Side-chain changes in a minibinder against the putative fimbrial chaperone YadV

The target is the putative fimbrial chaperone YadV from Citrobacter freundii.

Target sequence: MFYRPSGLTDIASDAPKKLQWQLRNKNGQAVVHVINPTGYFVSFNSISAIVGGKKYNIKNSMIAPKSEFELSVAGLNGSPGKATIDYIAISDFGGPINGKVEI

Starting binder sequence: GPSFEVNVAEHDGVLVVRVQVNVNDDFPSAVFRLLSSDPEAEAIRRALERARTPRELIRPVRRAARRDPRARRAFVDRVLRALEQ

The two are predicted to dock like this:
Amino acid sequence: MFYRPSGLTDIASDAPKKLQWQLRNKNGQAVVHVINPTGYFVSFNSISAIVGGKKYNIKNSMIAPKSEFELSVAGLNGSPGKATIDYIAISDFGGPINGKVEI
Amino acid sequence: GPSFEVNVAEHDGVLVVRVQVNVNDDFPSAVFRLLSSDPEAEAIRRALERARTPRELIRPVRRAARRDPRARRAFVDRVLRALEQ
């Protein structure tokens, strides 16, 4: 196929906005779980978690279509309750998207 | 561990390359979208994947930036500054 099915490709630039984010605790370490339900790769220029006014930069990667991954939040312990995720992301065909998610 | 990471994926004729530099608790990264049909794309990919030191990433990152003028310049500059340290 020369392009993705229209149900997925018509919103390619919005793929980062469809990511699903969860905050989890794994052996005392805060982790961010990310699910990409779209048909596009999403690559990150940056991801940060903001907890209690403190910013934690997160080592990140690419997330493949229909995939998920977990990102460890170095320096953030326990179960913080709430976090804001600030990200800058790019899909295959879209420009940079700034996103903010309360989790 | 290594002080940088390179990620590559190819999808629908587009070669997506991401370069991240690890600087303490900061992770500046840049993303490039190169055409698979571009004769230079494979050479850039190989140079990025072969790099063993941050210095070796400088030239191929600059080459990728020239080939993808839509790459977000602020992030490319942050990556280059980190690599030049």
């Amino acid at each position: 196929m020369f392009y993705r099915p229209s149900g997925l490709t018509d919103i390619a630039s919005d793929a980062p906005k469809k990511l699903q984010w969860q905050l989890r605790n794994k052996n005392g370490q805060a982790v961010v779980h990310v699910i990409n339900p779209t048909g596009y790769f999403v690559s990150f220029n940056s991801i940060s978690a903001i907890v209690g006014g403190k910013k934690y930069n997160i080592k990140n990667s690419m997330i493949a279509p229909k995939s998920e991954f977990e990102l460890s939040v170095a320096g953030l312990n326990g179960s913080p309750g709430k976090a804001t995720i600030d990200y800058i992301a790019i899909s295959d065909f879209g420009g940079p998207i700034n996103g903010k998610v309360e989790i | 561990g290594p002080s940088f990471e390179v990620n590559v994926a190819e999808h629908d004729g587009v070669l997506v390359v991401r370069v991240q530099v690890n600087v303490n608790d900061d992770f500046p990264s840049a993303v490039f979208r190169l055409l698979s049909s571009d004769p230079e794309a494979e050479a850039i990919r190989r140079a990025l994947e072969r790099a063993r030191t941050p210095r070796e990433l400088i030239r191929p990152v600059r080459r990728a930036a020239r080939r993808d003028p839509r790459a977000r310049r602020a992030f490319v500059d942050r990556v280059l500054r980190a690599l030049e340290q």

All structures and outcomes here are computed, and none has been checked by experiment.

The first variant combines Asn7→Gln and Phe75→Leu in the binder and is predicted to be very harmful. In the starting design, Asn7 on strand 1 lies against target Met62, and Phe75 on helix 3 rests on target Asn45 and Ile88. The variant has no reliable binding mode, and either change could be responsible.

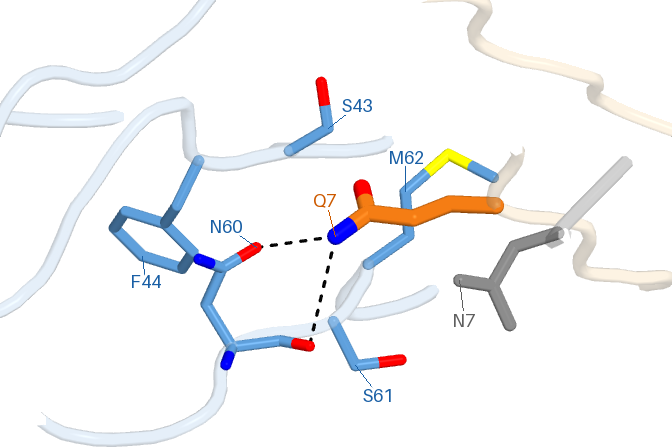
Asn7→Gln near target Asn60, Ser61 and Met62, with the old side chain gray, the new one orange and target residues blue. Here and below, any dashes link polar atoms that lie close in one sampled model; the text counts only contacts that most of the models share.

Pairing Asp25→Pro with Phe75→Ile is predicted to be strongly harmful. The backbone of loop residue Asp25 originally hydrogen-bonds to target Asn57. Proline constrains the backbone and lacks an amide hydrogen, while isoleucine offers target Asn45 and Ile88 less surface than a ring. Either might explain why the variant cannot be placed confidently.

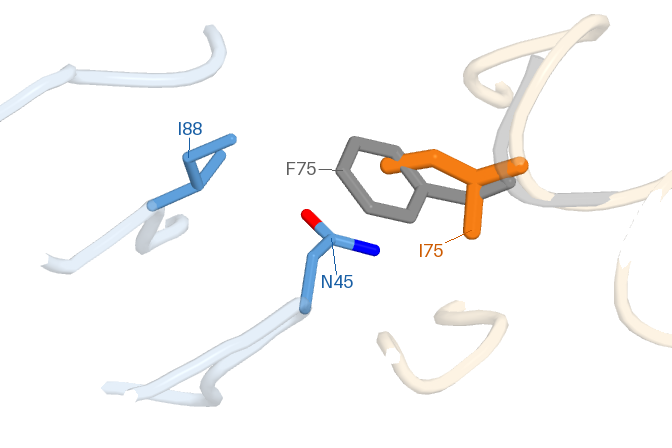
Phe75→Ile, laid onto the earlier pose, beside target Asn45 and Ile88.

Together, Asp12→Ser and Arg18→Glu are predicted to be harmful. In its loop, binder residue 12 trades a salt bridge with target Arg4 for packing against Pro5 and Phe93. Arg18, on strand 2, hydrogen-bonds to the target backbone at Phe44 and Asn60 and lies along Asn60, Ser61 and Met62. Glutamate, shorter and unable to donate such bonds, only grazes this patch, which plausibly contributes to the decline.

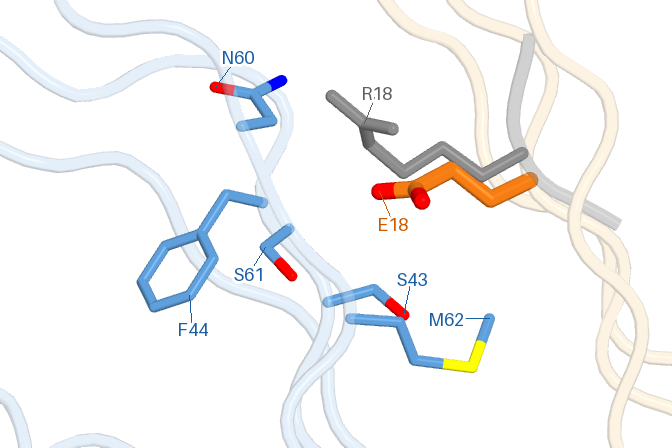
Arg18→Glu beside target Phe44, Asn60, Ser61 and Met62.

On its own, Glu5→Ala is predicted to be very harmful. Glu5, on strand 1, forms a salt bridge with target Lys59. Alanine has neither the charge nor the reach, and no dependable complex emerges, suggesting that this ion pair helps position the binder.

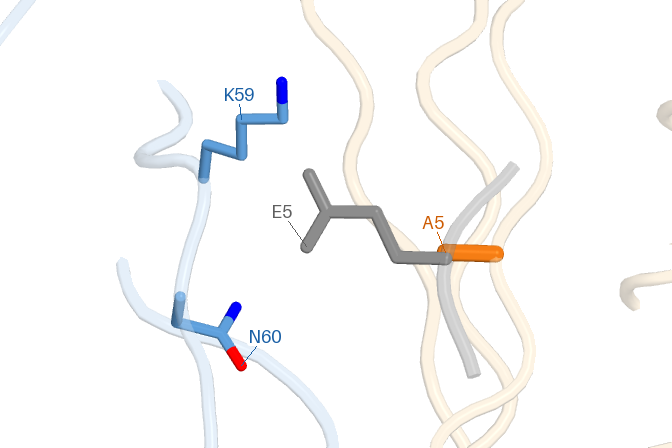
Glu5→Ala, laid onto the earlier pose, near target Lys59 and Asn60.

The single change Val31→His is predicted to be harmful. Val31, on strand 3, fits against target Ser43 and Ile90. With histidine the binder's placement becomes uncertain, perhaps because a larger, polar ring suits this spot poorly.

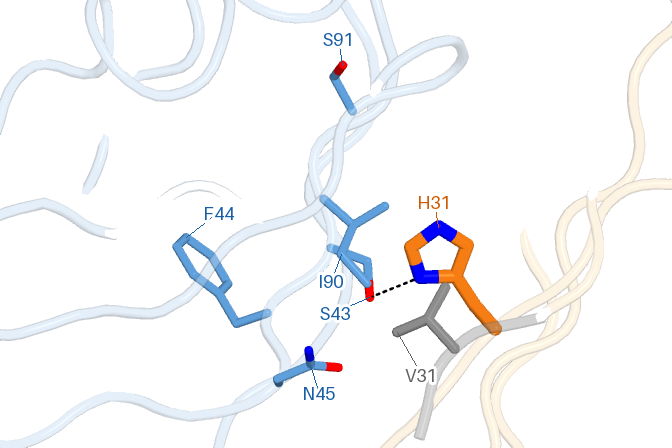
Val31→His near target Ser43, Asn45 and Ile90.

For Phe27→Ile, the predicted effect is severely harmful. This loop phenylalanine covers target Asn57, Ile58 and Lys59. Isoleucine is also hydrophobic, yet gives no trustworthy pose, so a broad, flat side chain may be needed.

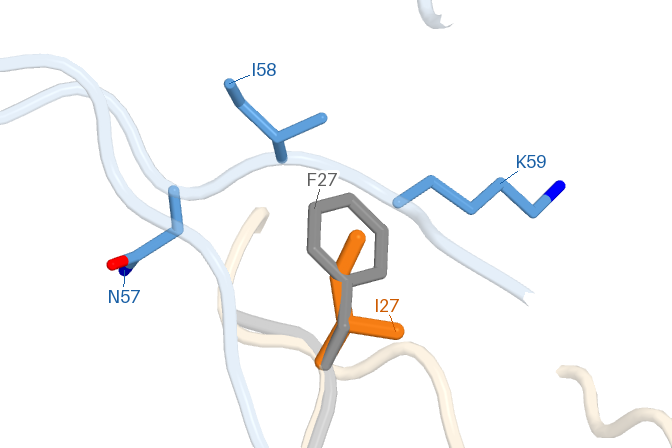
Phe27→Ile, laid onto the earlier pose, beside target Asn57, Ile58 and Lys59.

Phe27→Trp is predicted to be helpful, and this variant becomes the running best. Tryptophan stays against target Ile58 and Lys59, while binder Asp26 takes over the packing on Asn57. Binder Ser29 now meets target Asn45 through a backbone-to-backbone hydrogen bond in place of another bond, although binder Arg18 loses its bond to Phe44 and its packing on Asn60. The larger ring may seat the loop and adjoining strand better.

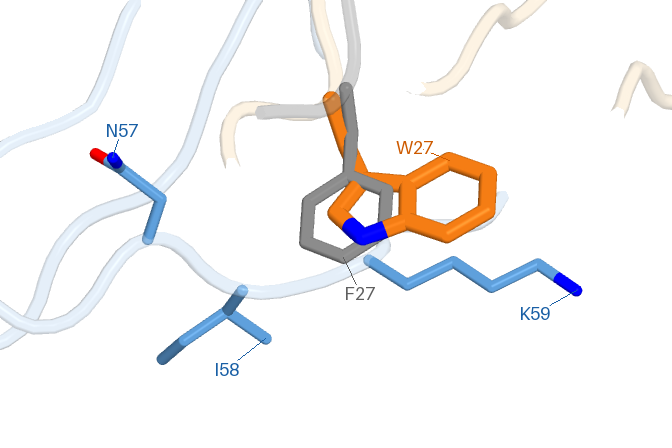
Phe27→Trp beside target Asn57, Ile58 and Lys59.

Adding Pro28→Asp and Ala30→Ile to the running best is predicted to be very harmful. These loop and strand 3 residues make only glancing contact with the target, before or after. The binder nevertheless shifts, gaining some contacts but losing hydrogen bonds from its Arg18 and Gln20 to target Asn60, and the packing of its Val14 on target Phe93. An indirect effect on the binder's shape is possible.

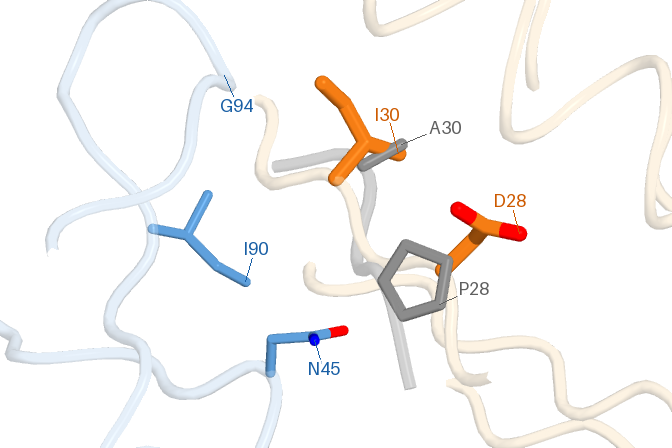
Pro28→Asp and Ala30→Ile near target Asn45, Ile90 and Gly94, with the old binder laid onto the new pose.

A variant with Pro28→Glu and Phe75→Leu is predicted to be strongly harmful. Pro28 only brushes target Asn45, whereas Phe75 now spans target Asn45, Ser46 and Ile88. No convincing pose is found, which could reflect a looser loop, the missing ring or both.

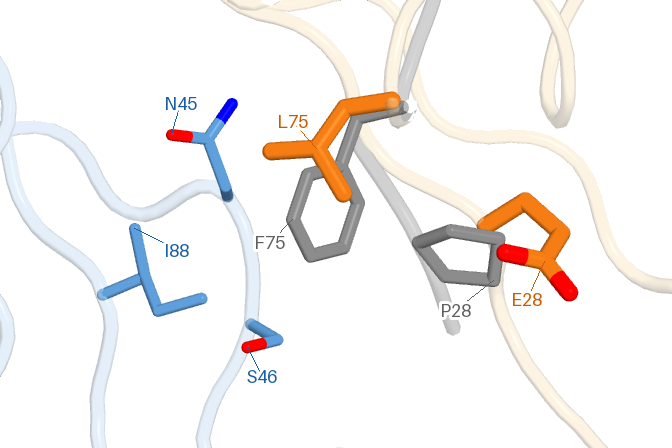
Pro28→Glu and Phe75→Leu, laid onto the earlier pose, near target Asn45, Ser46 and Ile88.

The combination of Asn7→Glu and Ser29→Ala is predicted to be very helpful, and both changes are carried forward. Binder residue 7 moves from target Met62 to Ser61. Ala29, on strand 3, gives up serine's hydrogen bond to target Asn60 but keeps its packing and backbone bonds with Asn45. Binder Arg18 recovers its contacts with target Phe44 and Asn60, and binder Glu5 packs against Lys59. Removing the hydroxyl may let the arginine settle, though neither change is tested alone.

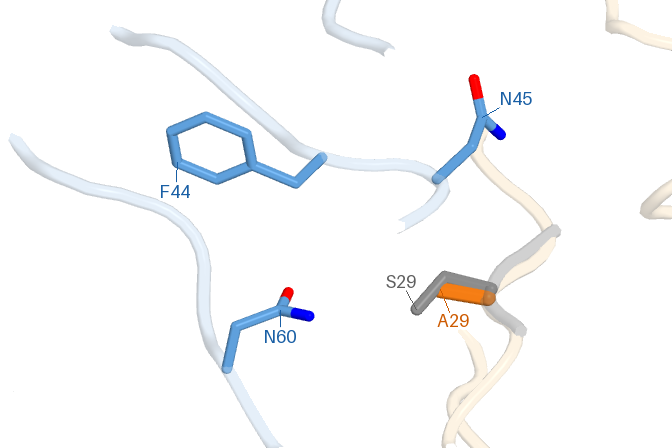
Ser29→Ala beside target Phe44, Asn45 and Asn60.

Asp12→Glu with Trp27→Phe is predicted to be very harmful. Glu12 packs on target Phe93, which aspartate scarcely reached, and Phe27 again covers target Asn57, Ile58 and Lys59. However, binder Asp26 and Glu5 lose their packing on Asn57 and Lys59, and binder Ala29 loses its backbone-to-backbone bond with Asn45. This agrees with the earlier preference for tryptophan, although Glu12 may contribute.

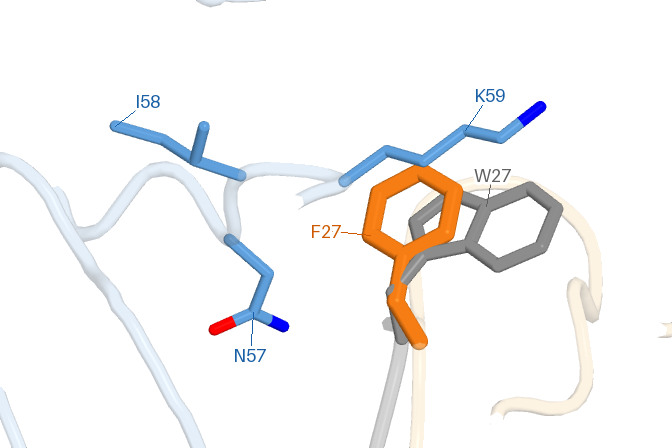
Trp27→Phe beside target Asn57, Ile58 and Lys59.

Changing both Glu7→Gln and Arg18→Met is predicted to be severely harmful. Glutamine removes the charge next to target Ser61, and methionine, though long, cannot supply arginine's hydrogen bonds to target Phe44 and Asn60. The variant has no reliable pose to help separate these effects.

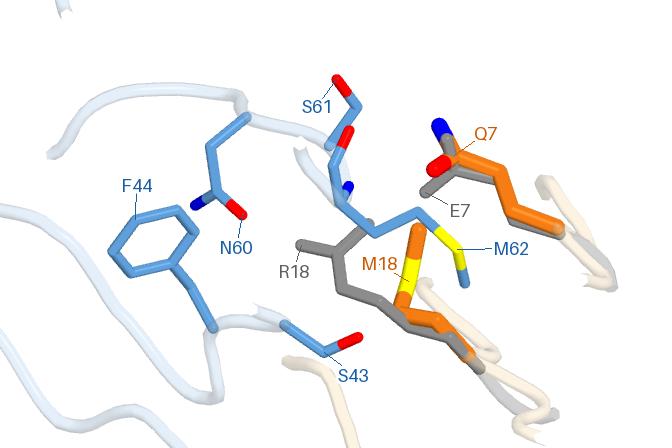
Glu7→Gln and Arg18→Met, laid onto the earlier pose, near target Phe44, Asn60, Ser61 and Met62.

Glu5→Tyr and Val31→Leu are jointly predicted to be very harmful. Tyrosine cannot keep the salt bridge with target Lys59, and leucine puts a longer, differently branched side chain against target Ser43 and Ile90. Either could account for the lack of a well-defined complex.

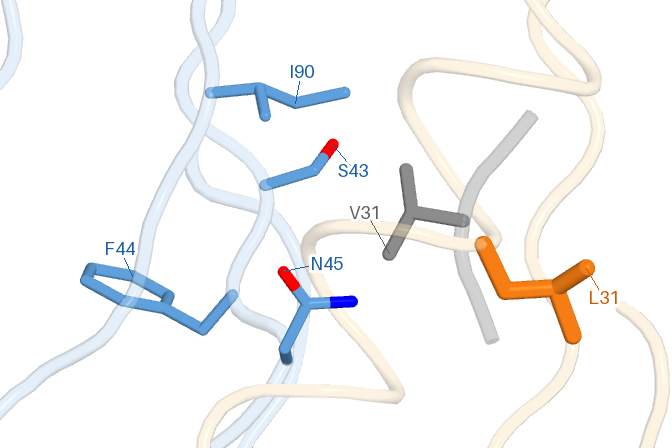
Val31→Leu, laid onto the earlier pose, near target Ser43, Asn45 and Ile90.

By itself, Gln20→Arg is predicted to be strongly harmful. Gln20, on strand 2, hydrogen-bonds to the backbone of target Asn60. Arginine can also donate hydrogen bonds, but leaves the pose uncertain. It may be too long, or its charge may be unwelcome near target Lys59 and binder Arg18.

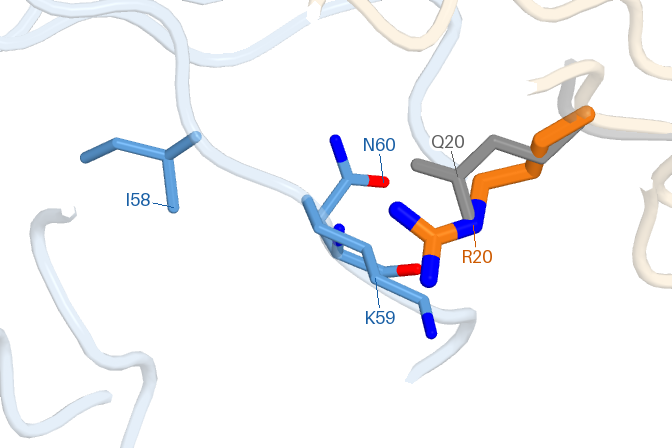
Gln20→Arg, laid onto the earlier pose, beside target Ile58, Lys59 and Asn60.

The prediction for Val31→Leu with Phe75→Asn is very harmful. Leucine may crowd target Ser43 and Ile90, while small, polar asparagine is unlikely to replace the ring against target Asn45, Ser46 and Ile88. No credible binding mode remains, and the cause cannot be assigned to one change.

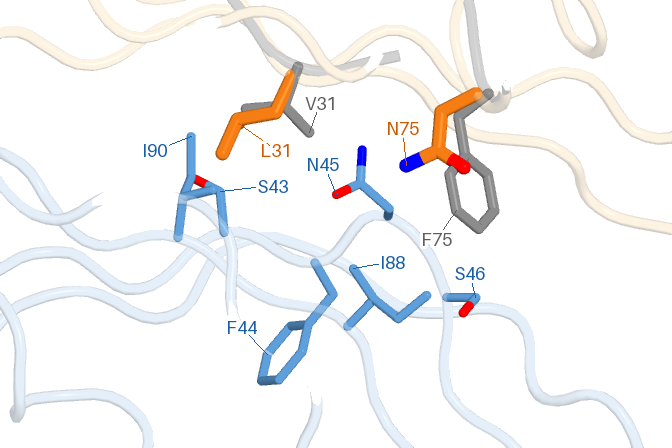
Val31→Leu and Phe75→Asn, laid onto the earlier pose, near target Ser43, Asn45, Ile88 and Ile90.

Leu35→Asp and Arg72→Thr together are predicted to be helpful, and both enter the running best. Binder residue 35, on strand 3, has no persistent target contact in either form. In its loop, Thr72 keeps arginine's contact with target Pro96 and adds packing and a hydrogen bond with Asn45, while binder Glu5 loses its packing on Lys59. The short hydroxyl side chain offers a plausible explanation, but an indirect contribution from Asp35 cannot be excluded.

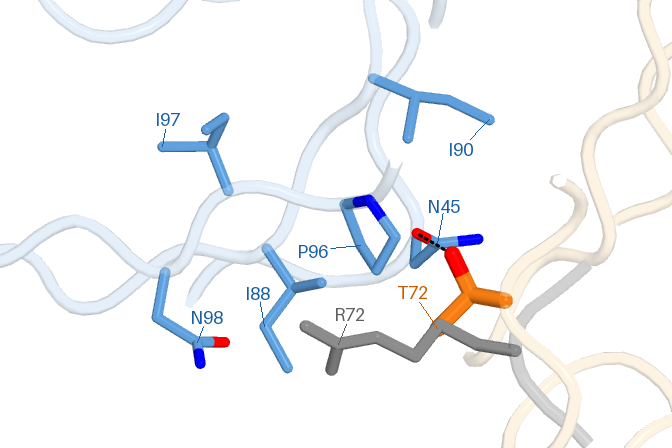
Arg72→Thr near target Asn45, Ile88, Ile90 and Pro96.

Arg18→Thr with Phe75→Ala is predicted to be very harmful. Thr18 loses the bonds to target Phe44 and Asn60 and only skims Ser43 and Met62, while Ala75 hardly reaches target Asn45. Binder Val16, Asp25 and Trp27 also lose contacts, to target Met62, Asn57 and Ile58 respectively. New contacts from binder Glu5 and Glu7 apparently cannot make up for shortening two large side chains.

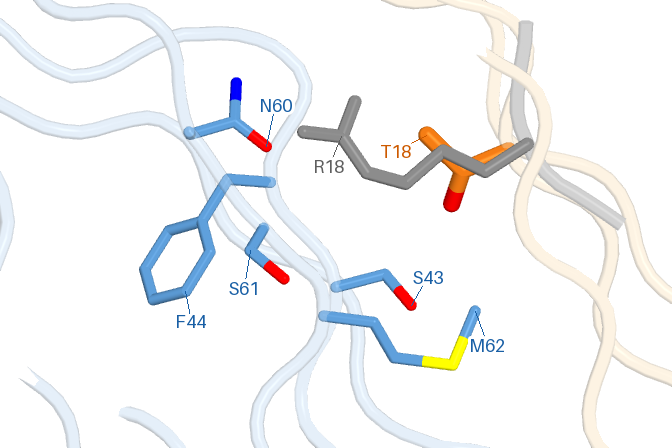
Arg18→Thr beside target Ser43, Phe44, Asn60 and Met62.

The best design overall carries Phe27→Trp, Asn7→Glu, Ser29→Ala, Leu35→Asp and Arg72→Thr. It is predicted to be far better than the start, with a confidently modelled interface.

Final binder sequence: GPSFEVEVAEHDGVLVVRVQVNVNDDWPAAVFRLDSSDPEAEAIRRALERARTPRELIRPVRRAARRDPRATRAFVDRVLRALEQ

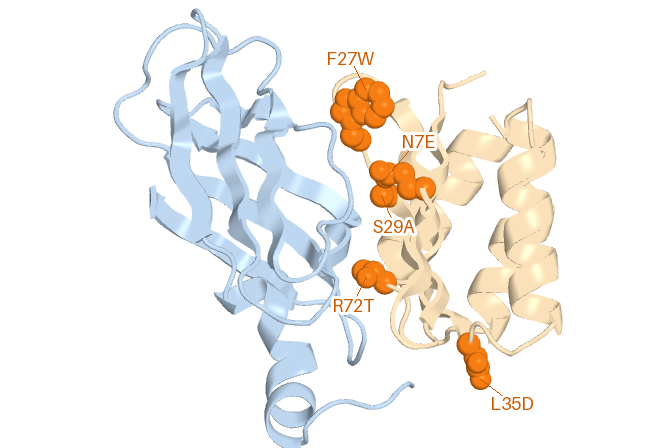
The whole final complex, with the target pale blue, the binder pale orange and side chains that differ from the start as orange spheres.

Along target residues Asn57 to Met62, the predictions favor an acidic binder residue 5 opposite Lys59, a large aromatic at 27 over Ile58 and Lys59, and glutamine at 20 bonded to Asn60. They also favor arginine at 18, reaching the backbone of target Phe44 and Asn60, and glutamate at 7 beside Ser61, though both were changed only in pairs.

Around target Asn45, the favored binder has alanine at 29 making backbone bonds, threonine at 72, compact valine at 31 against Ser43 and Ile90, and phenylalanine at 75 reaching Ile88. Of these, only position 31 was tested alone. Binder Ala9 and His11 on target Phe41, Val16 on Met62, and Arg33 bonded to the backbone of Ser91, Phe93 and Gly94 also support the modelled interface but were never varied.

The predictions argue against removing the charge at binder position 5, losing the ring at 27, or placing arginine at 20 or histidine at 31. On the less direct evidence of paired changes, they also disfavor leucine at 31 and the tested replacements of Arg18, Pro28 and Phe75.